# Side-chain substitutions in a nanobody modelled against a glutathione S-transferase domain-containing protein

The starting design was a nanobody directed at a glutathione S-transferase domain-containing protein from Actinomycetes. All structures and outcomes described here reflect computational predictions, not laboratory measurements.

Target sequence, possibly a single domain: MILHFCPRADWEAALETGTYRAPSLDTQGFIHCSTPAQVAIPANVLVRGRTDILLLILDEEKLPEPIVWEDGDPPDPGGMQFPHLYAPIPVAAVTATREWLPEPDGSFREPTDLPA

Starting nanobody: QLQLQESGPGLVKPSETLSLTCTVSGGSISKRNQIWGWIRQPPGKGLEWIGHINVRGVSAYNPSLENRVTISVDTSKNQFSLKLSSVTAADTAVYYCARVPSWYIYDLEKWLAYRGQGTLVTVSS

Modelled complex:
């Protein structure tokens, strides 16, 4: 299962255009993605404490480019790789969304309410 | 190990173009998930972000410099470059090139771990 997290407002804008463009696509050249087991790691770096975060659940079959598994930057000491997408996400490739709230201390935990 | 080295003139006249090159050794700049950037530190002041680029030409610049700055990549020479036009004395600084950690792209303190030695550029007549 491949996830991407974004602000709710960005997803709502994507619904109007049919395509979601993460800011990283335009500044870094790819969209950062995660598995459910990984997703709290980047969230605690990038969006700690935010209450407006959605998880987008992706259908890889509907993506315009394949997911590329690459090192994070900085690289994980254990060699963990992350899924990267070198294209925008069509809204049709998002099979579900989930609100994702931090804990009272602002930290995110692995999501537990994902579809089967 | 990855090493970065700045090169270029240390003295530039006002109104001219500052031009620096960063030579990367011990690794390749051709990986599309890697980001390369420039920062500077004016004398007695904090770090200032200039901009960054990837090998595919995807770039972002500090809005205060955007009208005067260009960063480019030359994969055949394993180099990336900075051009800053219409310089004034306010552009006098130590200039650093860096590999930009993508998860900490907005945290310049994290760039310091991946930077070159720096080069002083003085703007003076």

Residues are numbered sequentially along each chain, not by an antibody scheme. All three binding loops met the target. CDR1 lay against target Gln28, Phe30, Glu70 and Tyr86, while CDR2 covered Thr27 to Gly29, where a helix ends. CDR3 bonded to target Asp73 and rested on Gln28, Ile41, Pro42, Val45, Pro74 and Phe82.

## 1. Arg99→Tyr

Binder Arg99, in CDR3, formed a salt bridge with target Asp73. Its replacement by tyrosine was predicted to be harmful. The variant could not be placed reliably, plausibly because a neutral ring cannot maintain the charge pair.

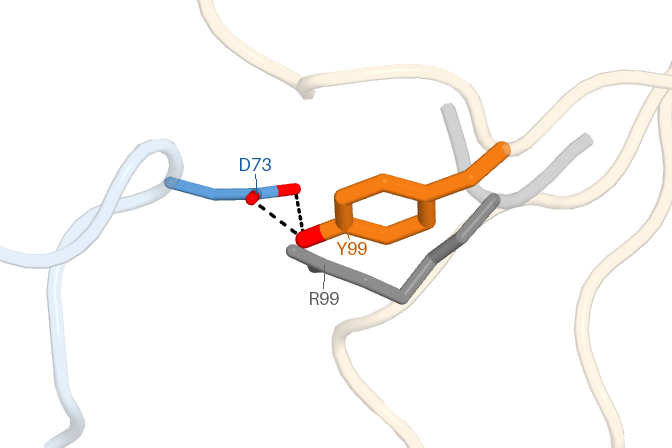
Arg99→Tyr beside target Asp73, with the old side chain gray, the new one orange and target residues blue. The close-ups each come from a single predicted structure, whose polar contacts are dashed; the text follows the consensus of the predictions, so the two can differ.

## 2. Val58→Leu + Val100→Tyr

In CDR2, Val58 rested on target Thr27 and Gly29, while Val100 in CDR3 only grazed Asp73. Predicted affinity fell sharply when both were enlarged, and no dependable pose emerged. Crowding at either site could have been responsible.

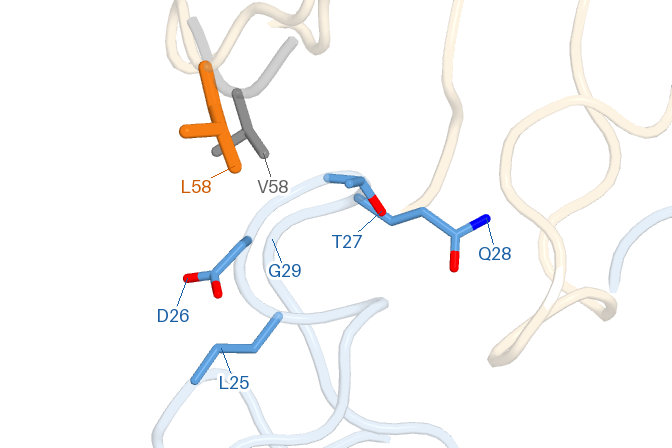
Val58→Leu beside target Leu25 to Gly29.

## 3. Trp103→Arg

Trp103 in CDR3 lay against target Ile41, Pro42, Val45 and Phe82, and shared a backbone hydrogen bond with Asp73. With arginine the modelled interface improved, making this the best design so far. Arg103 kept the bond and touched Val45 and Pro74, and binder Pro101 also reached Pro74. Arginine's long stem may supply packing while its charge suits the nearby acidic loop, although it formed no salt bridge.

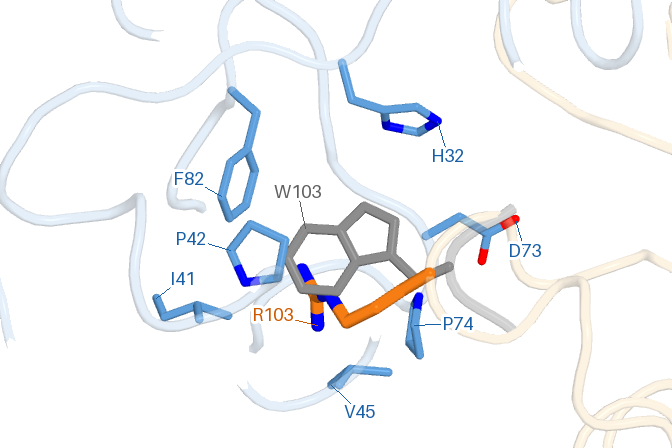
Trp103→Arg among target Ile41, Pro42, Val45, Asp73, Pro74 and Phe82.

## 4. Val58→Ile

Binder Val58 now spanned target Asp26 to Gly29. The isoleucine variant was predicted to bind more weakly. Ile58 touched only Thr27, and binder Pro101 left target Pro74, although Ser102 gained a hydrogen bond to Asp73. The larger branched group probably fitted the helix end less closely.

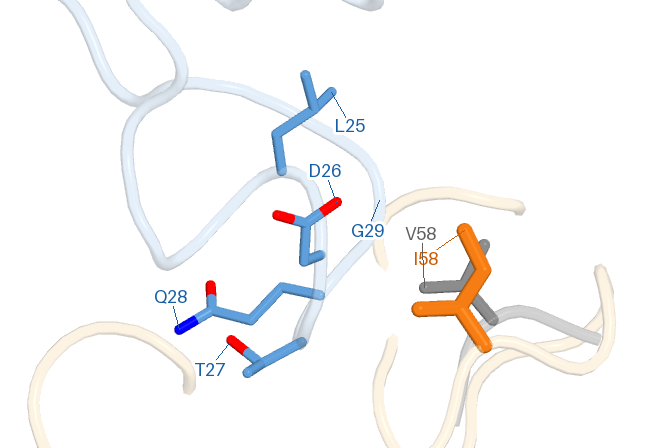
Val58→Ile against target Leu25 to Gly29.

## 5. Ile35→Ser

Ile35 in CDR1 leaned on target Gln28. With serine, the modelled interface deteriorated markedly. Ser35 made no lasting contact and binder Pro101 lost target Asp73 and Pro74; new contacts from binder Arg32 and Arg56 did not compensate. Isoleucine's nonpolar bulk may both cover Gln28 and support the neighbouring loops.

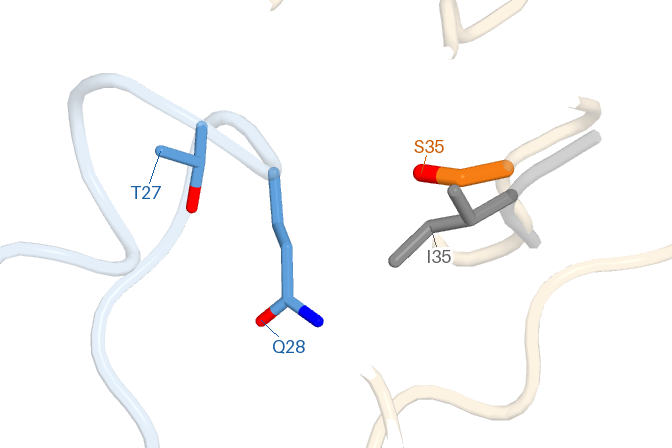
Ile35→Ser near target Thr27 and Gln28.

## 6. Asn33→Gly + Tyr104→Gly

Asn33 in CDR1 contacted target Phe30 and Glu70, and Tyr104 in CDR3 contacted Val45 and Pro74. Two glycines were predicted to be very harmful, leaving the binding mode uncertain. Lost packing and looser loops are likely causes, but the two contributions could not be separated.

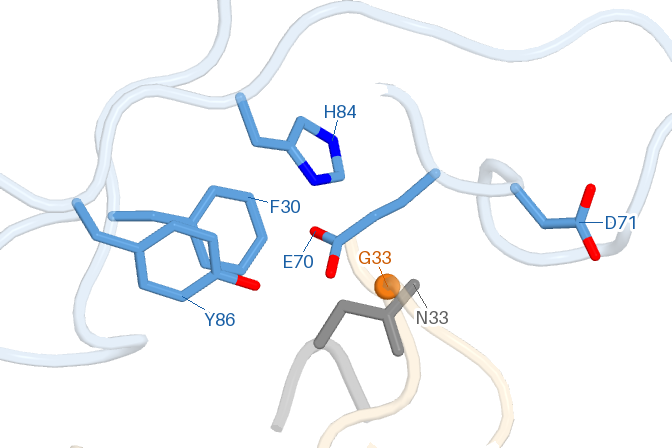
Asn33→Gly near target Phe30, Glu70 and Tyr86.

## 7. Arg103→Gln

Binder Arg103 lay along target Val45 and Pro74, its backbone bonded to Asp73. Glutamine brought a large fall in predicted affinity. Gln103 kept the bond but touched only Asp73, and binder Val58 and Pro101 also lost contacts. A shorter, neutral side chain apparently could not reproduce arginine's fit.

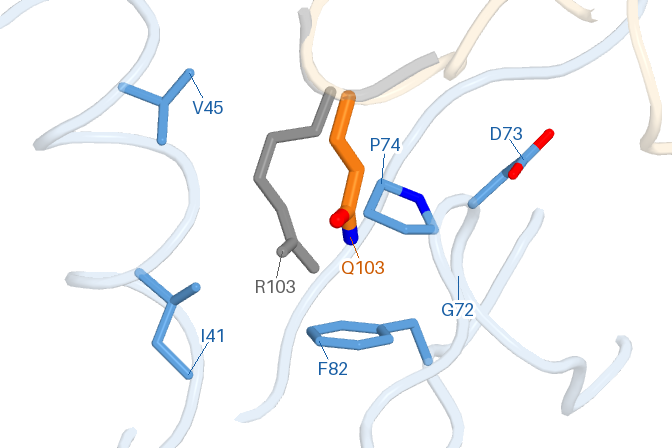
Arg103→Gln with target Val45, Asp73 and Pro74.

## 8. Ser59→Gly

Ser59 in CDR2 merely brushed target Asp26 and Thr27. Glycine was predicted to be harmless but was not carried forward. Contact remained marginal, suggesting that the serine hydroxyl contributed little.

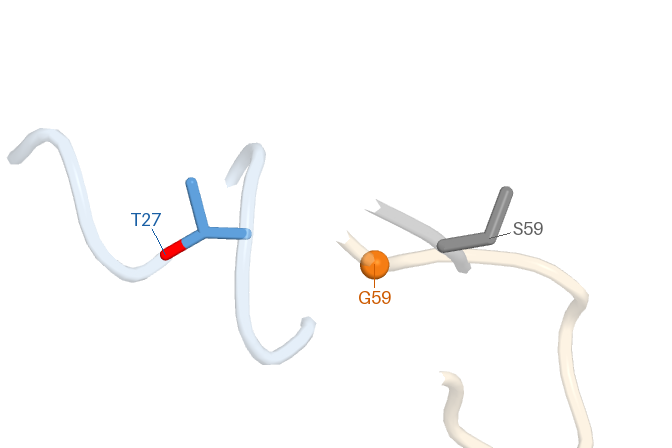
Ser59→Gly beside target Thr27.

## 9. Arg103→Phe

Phenylalanine replaced the binder arginine that met target Val45, Asp73 and Pro74. The modelled interface deteriorated. Phe103 retained the backbone bond but settled against His32 and Phe82 instead, while binder Val58 and Pro101 each lost a contact. As with tryptophan, aromatic packing seemed less suitable here than a flexible, charged chain.

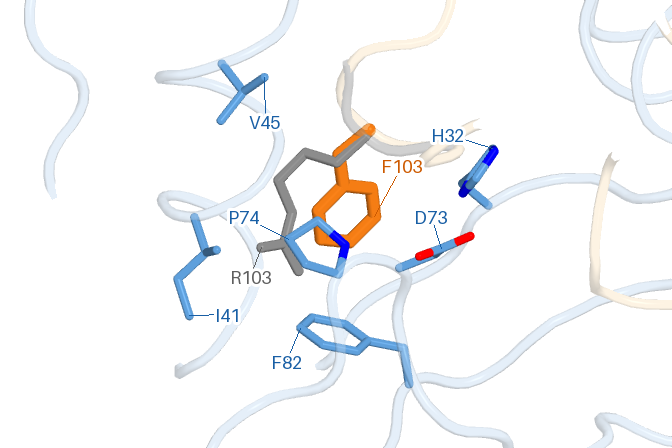
Arg103→Phe among target His32, Val45, Pro74 and Phe82.

## 10. Val58→Gln

Binder Val58 covered target Asp26 to Gly29. Predicted affinity was essentially unchanged with glutamine, and valine stayed. Gln58 hydrogen-bonded to the backbone of target Leu25, and binder Ser102 gained a bond to Asp73. The Leu25 bond, unavailable to an isoleucine side chain, may have offset the lost packing.

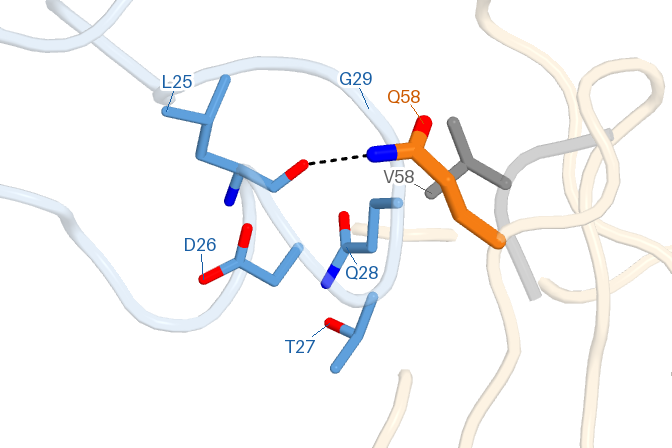
Val58→Gln alongside target Leu25 to Gly29.

## 11. Arg103→His

Histidine took the place of binder Arg103, which contacted target Val45, Asp73 and Pro74. This variant was predicted to bind much more weakly and had no reliable pose. Short and mostly uncharged, histidine probably offered neither arginine's reach nor its electrostatics.

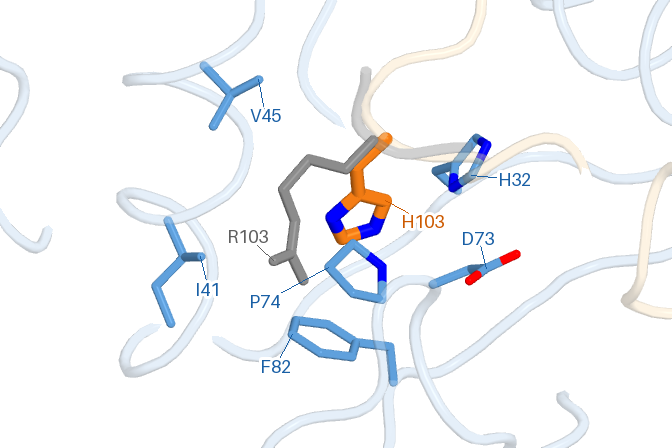
Arg103→His near target Val45, Asp73 and Pro74.

## 12. Val100→Ala

Binder Val100 made only glancing contact with target Asp73. Alanine was predicted to be helpful and joined Arg103 in the best design so far. The contacts did not explain this: Ala100 remained peripheral, and binder Pro101 and Ile105 lost their packing against the target. A smaller residue may have eased the conformation of CDR3.

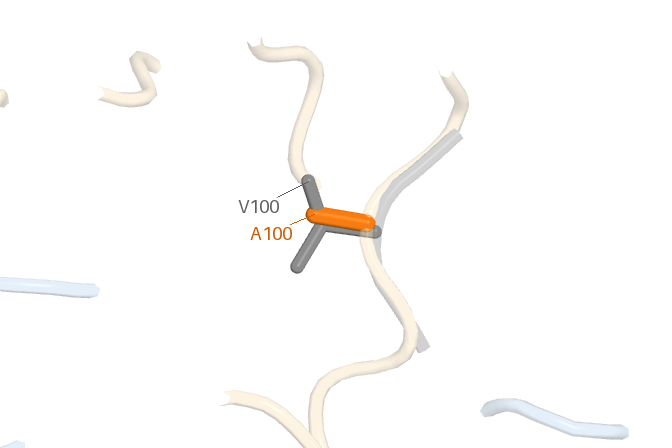
Val100→Ala, with no target residue close enough to be drawn.

## 13. Asn54→Arg + Arg99→Lys

Asn54 in CDR2 hydrogen-bonded to the backbone of target Gln28, and binder Arg99 paired with Asp73. Predicted affinity dropped steeply, and the complex could not be modelled with confidence. Although lysine preserves the charge, either substitution could have disturbed the geometry of a polar contact.

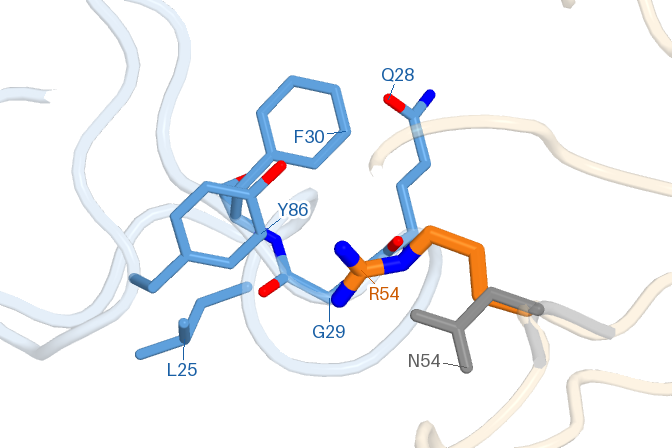
Asn54→Arg, laid onto the earlier design's pose, near target Gln28, Gly29 and Phe30.

## 14. Ala60→Leu + Arg99→Tyr

Ala60 in CDR2 sat against target Thr27, while binder Arg99 bridged to Asp73. Together, the substitutions were predicted to be strongly harmful, and no trustworthy pose resulted. Tyr99 had already been unfavorable alone in the starting design, so the lost charge probably contributed; leucine's role remained unresolved.

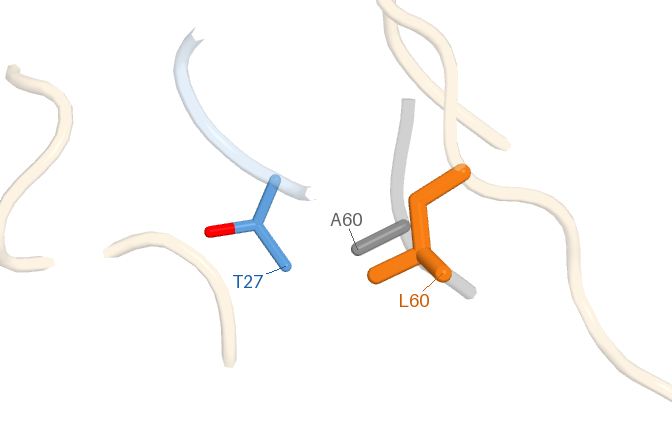
Ala60→Leu beside target Thr27.

## 15. Arg32→Pro + Gln34→Arg

In CDR1, Arg32 rested on target Tyr86, whereas Gln34 had no consistent partner. Predicted affinity rose, and both substitutions were carried forward. Pro32 kept the Tyr86 contact, Arg34 hydrogen-bonded to the backbone of target Gly72, and binder Asn33 gained a backbone hydrogen bond to Tyr86. Proline may have stiffened the loop while arginine added an anchor, but neither was tested alone.

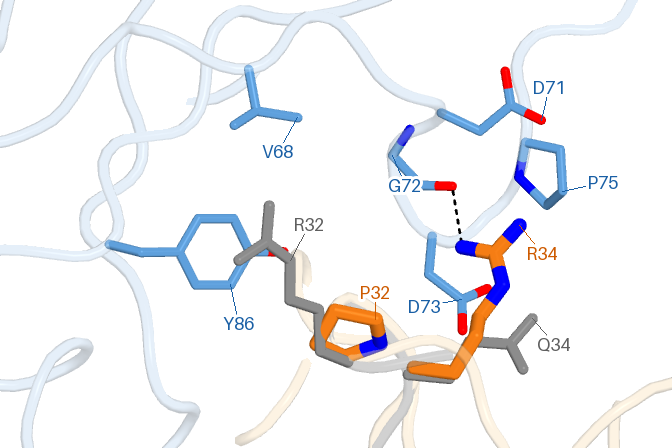
Arg32→Pro + Gln34→Arg with target Asp71, Gly72, Asp73 and Tyr86.

## 16. Ser102→Thr

Ser102 in CDR3 made backbone hydrogen bonds with target Gln28 and Asp73. Threonine left the modelled interface about as favorable and was not retained. Thr102 kept the Asp73 bond and exchanged the Gln28 bond for packing, apparently an even trade.

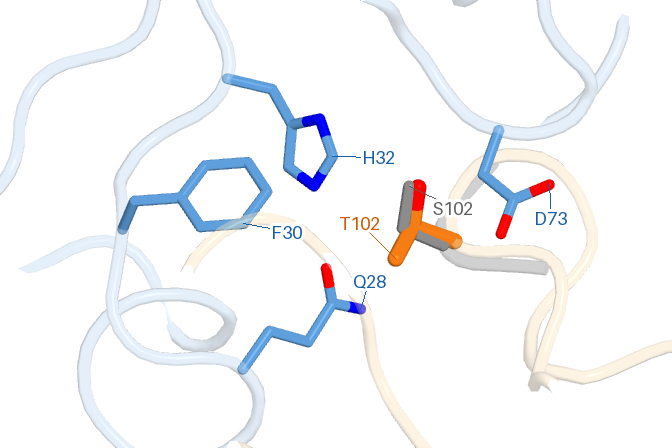
Ser102→Thr with target Gln28, Phe30, His32 and Asp73.

## 17. Asn33→Ser + Ser59→Arg

Binder Asn33 touched target Phe30 and Glu70 and bonded to Asp71 and Tyr86, while Ser59 skimmed Asp26 and Thr27. The variant was predicted to bind far more weakly. Ser33 kept only Phe30 and Tyr86, Arg59 hardly reached Asp26, and binder Val58 lost its Asp26 contact. Serine was probably too short to reach the acidic loop, although Arg59 may have shared the cost.

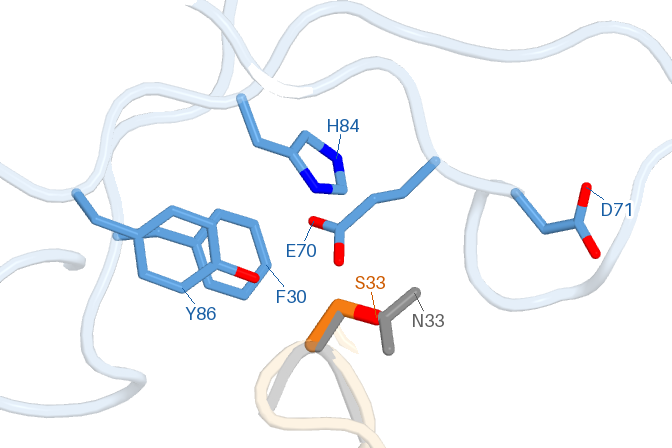
Asn33→Ser among target Phe30, Glu70, Asp71 and Tyr86.

## 18. Asn33→Asp

Binder Asn33, lying against target Phe30 and Glu70 and bonded to Tyr86 and the Asp71 backbone, was changed alone to aspartate. The modelled interface deteriorated severely, with no credible pose. Aspartate has a similar shape, so the likely causes were loss of the amide hydrogen-bond donor and repulsion from Glu70 and Asp71.

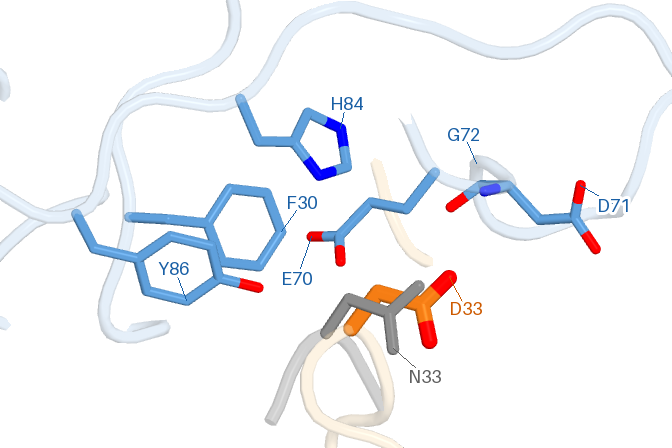
Asn33→Asp, laid onto the earlier design's pose, near target Phe30, Glu70, Asp71 and Tyr86.

## The resulting design and the target's preferences

The best design overall was variant 15, carrying Arg32→Pro + Gln34→Arg + Val100→Ala + Trp103→Arg. Its interface was confidently modelled, and it was predicted to bind much more tightly than the starting nanobody.

Final sequence: QLQLQESGPGLVKPSETLSLTCTVSGGSISKPNRIWGWIRQPPGKGLEWIGHINVRGVSAYNPSLENRVTISVDTSKNQFSLKLSSVTAADTAVYYCARAPSRYIYDLEKWLAYRGQGTLVTVSS

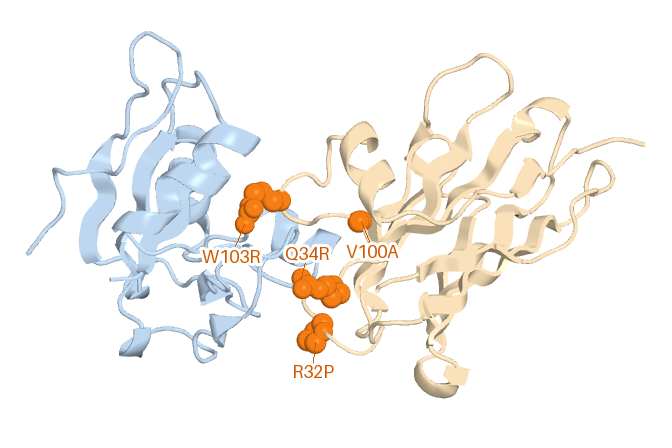
The whole final complex, with the target pale blue, the binder pale orange and side chains differing from the start as orange spheres.

The predictions favored a binder that met the target's acidic Glu70 to Asp73 stretch with positive charge and hydrogen-bond donors. Binder Arg99 supplied the salt bridge and Asn33 a neutral amide, while arginine outperformed the aromatic and shorter polar residues tried at position 103. Pro32 and Arg34 were favored as a pair, as was a small alanine at position 100 on its own.

Around target Thr27 and Gln28, the preferred binder kept nonpolar bulk at position 35 and valine at 58, where glutamine was also tolerated. Binder His52, Asn54, Ala60 and Tyr104 provided further interface contacts but were never varied alone, and positions 59 and 102 accepted modest changes. The predictions argued against an acidic residue at 33, serine at 35, isoleucine at 58, loss of charge at 99 or 103, and enlarging 58 and 100 together.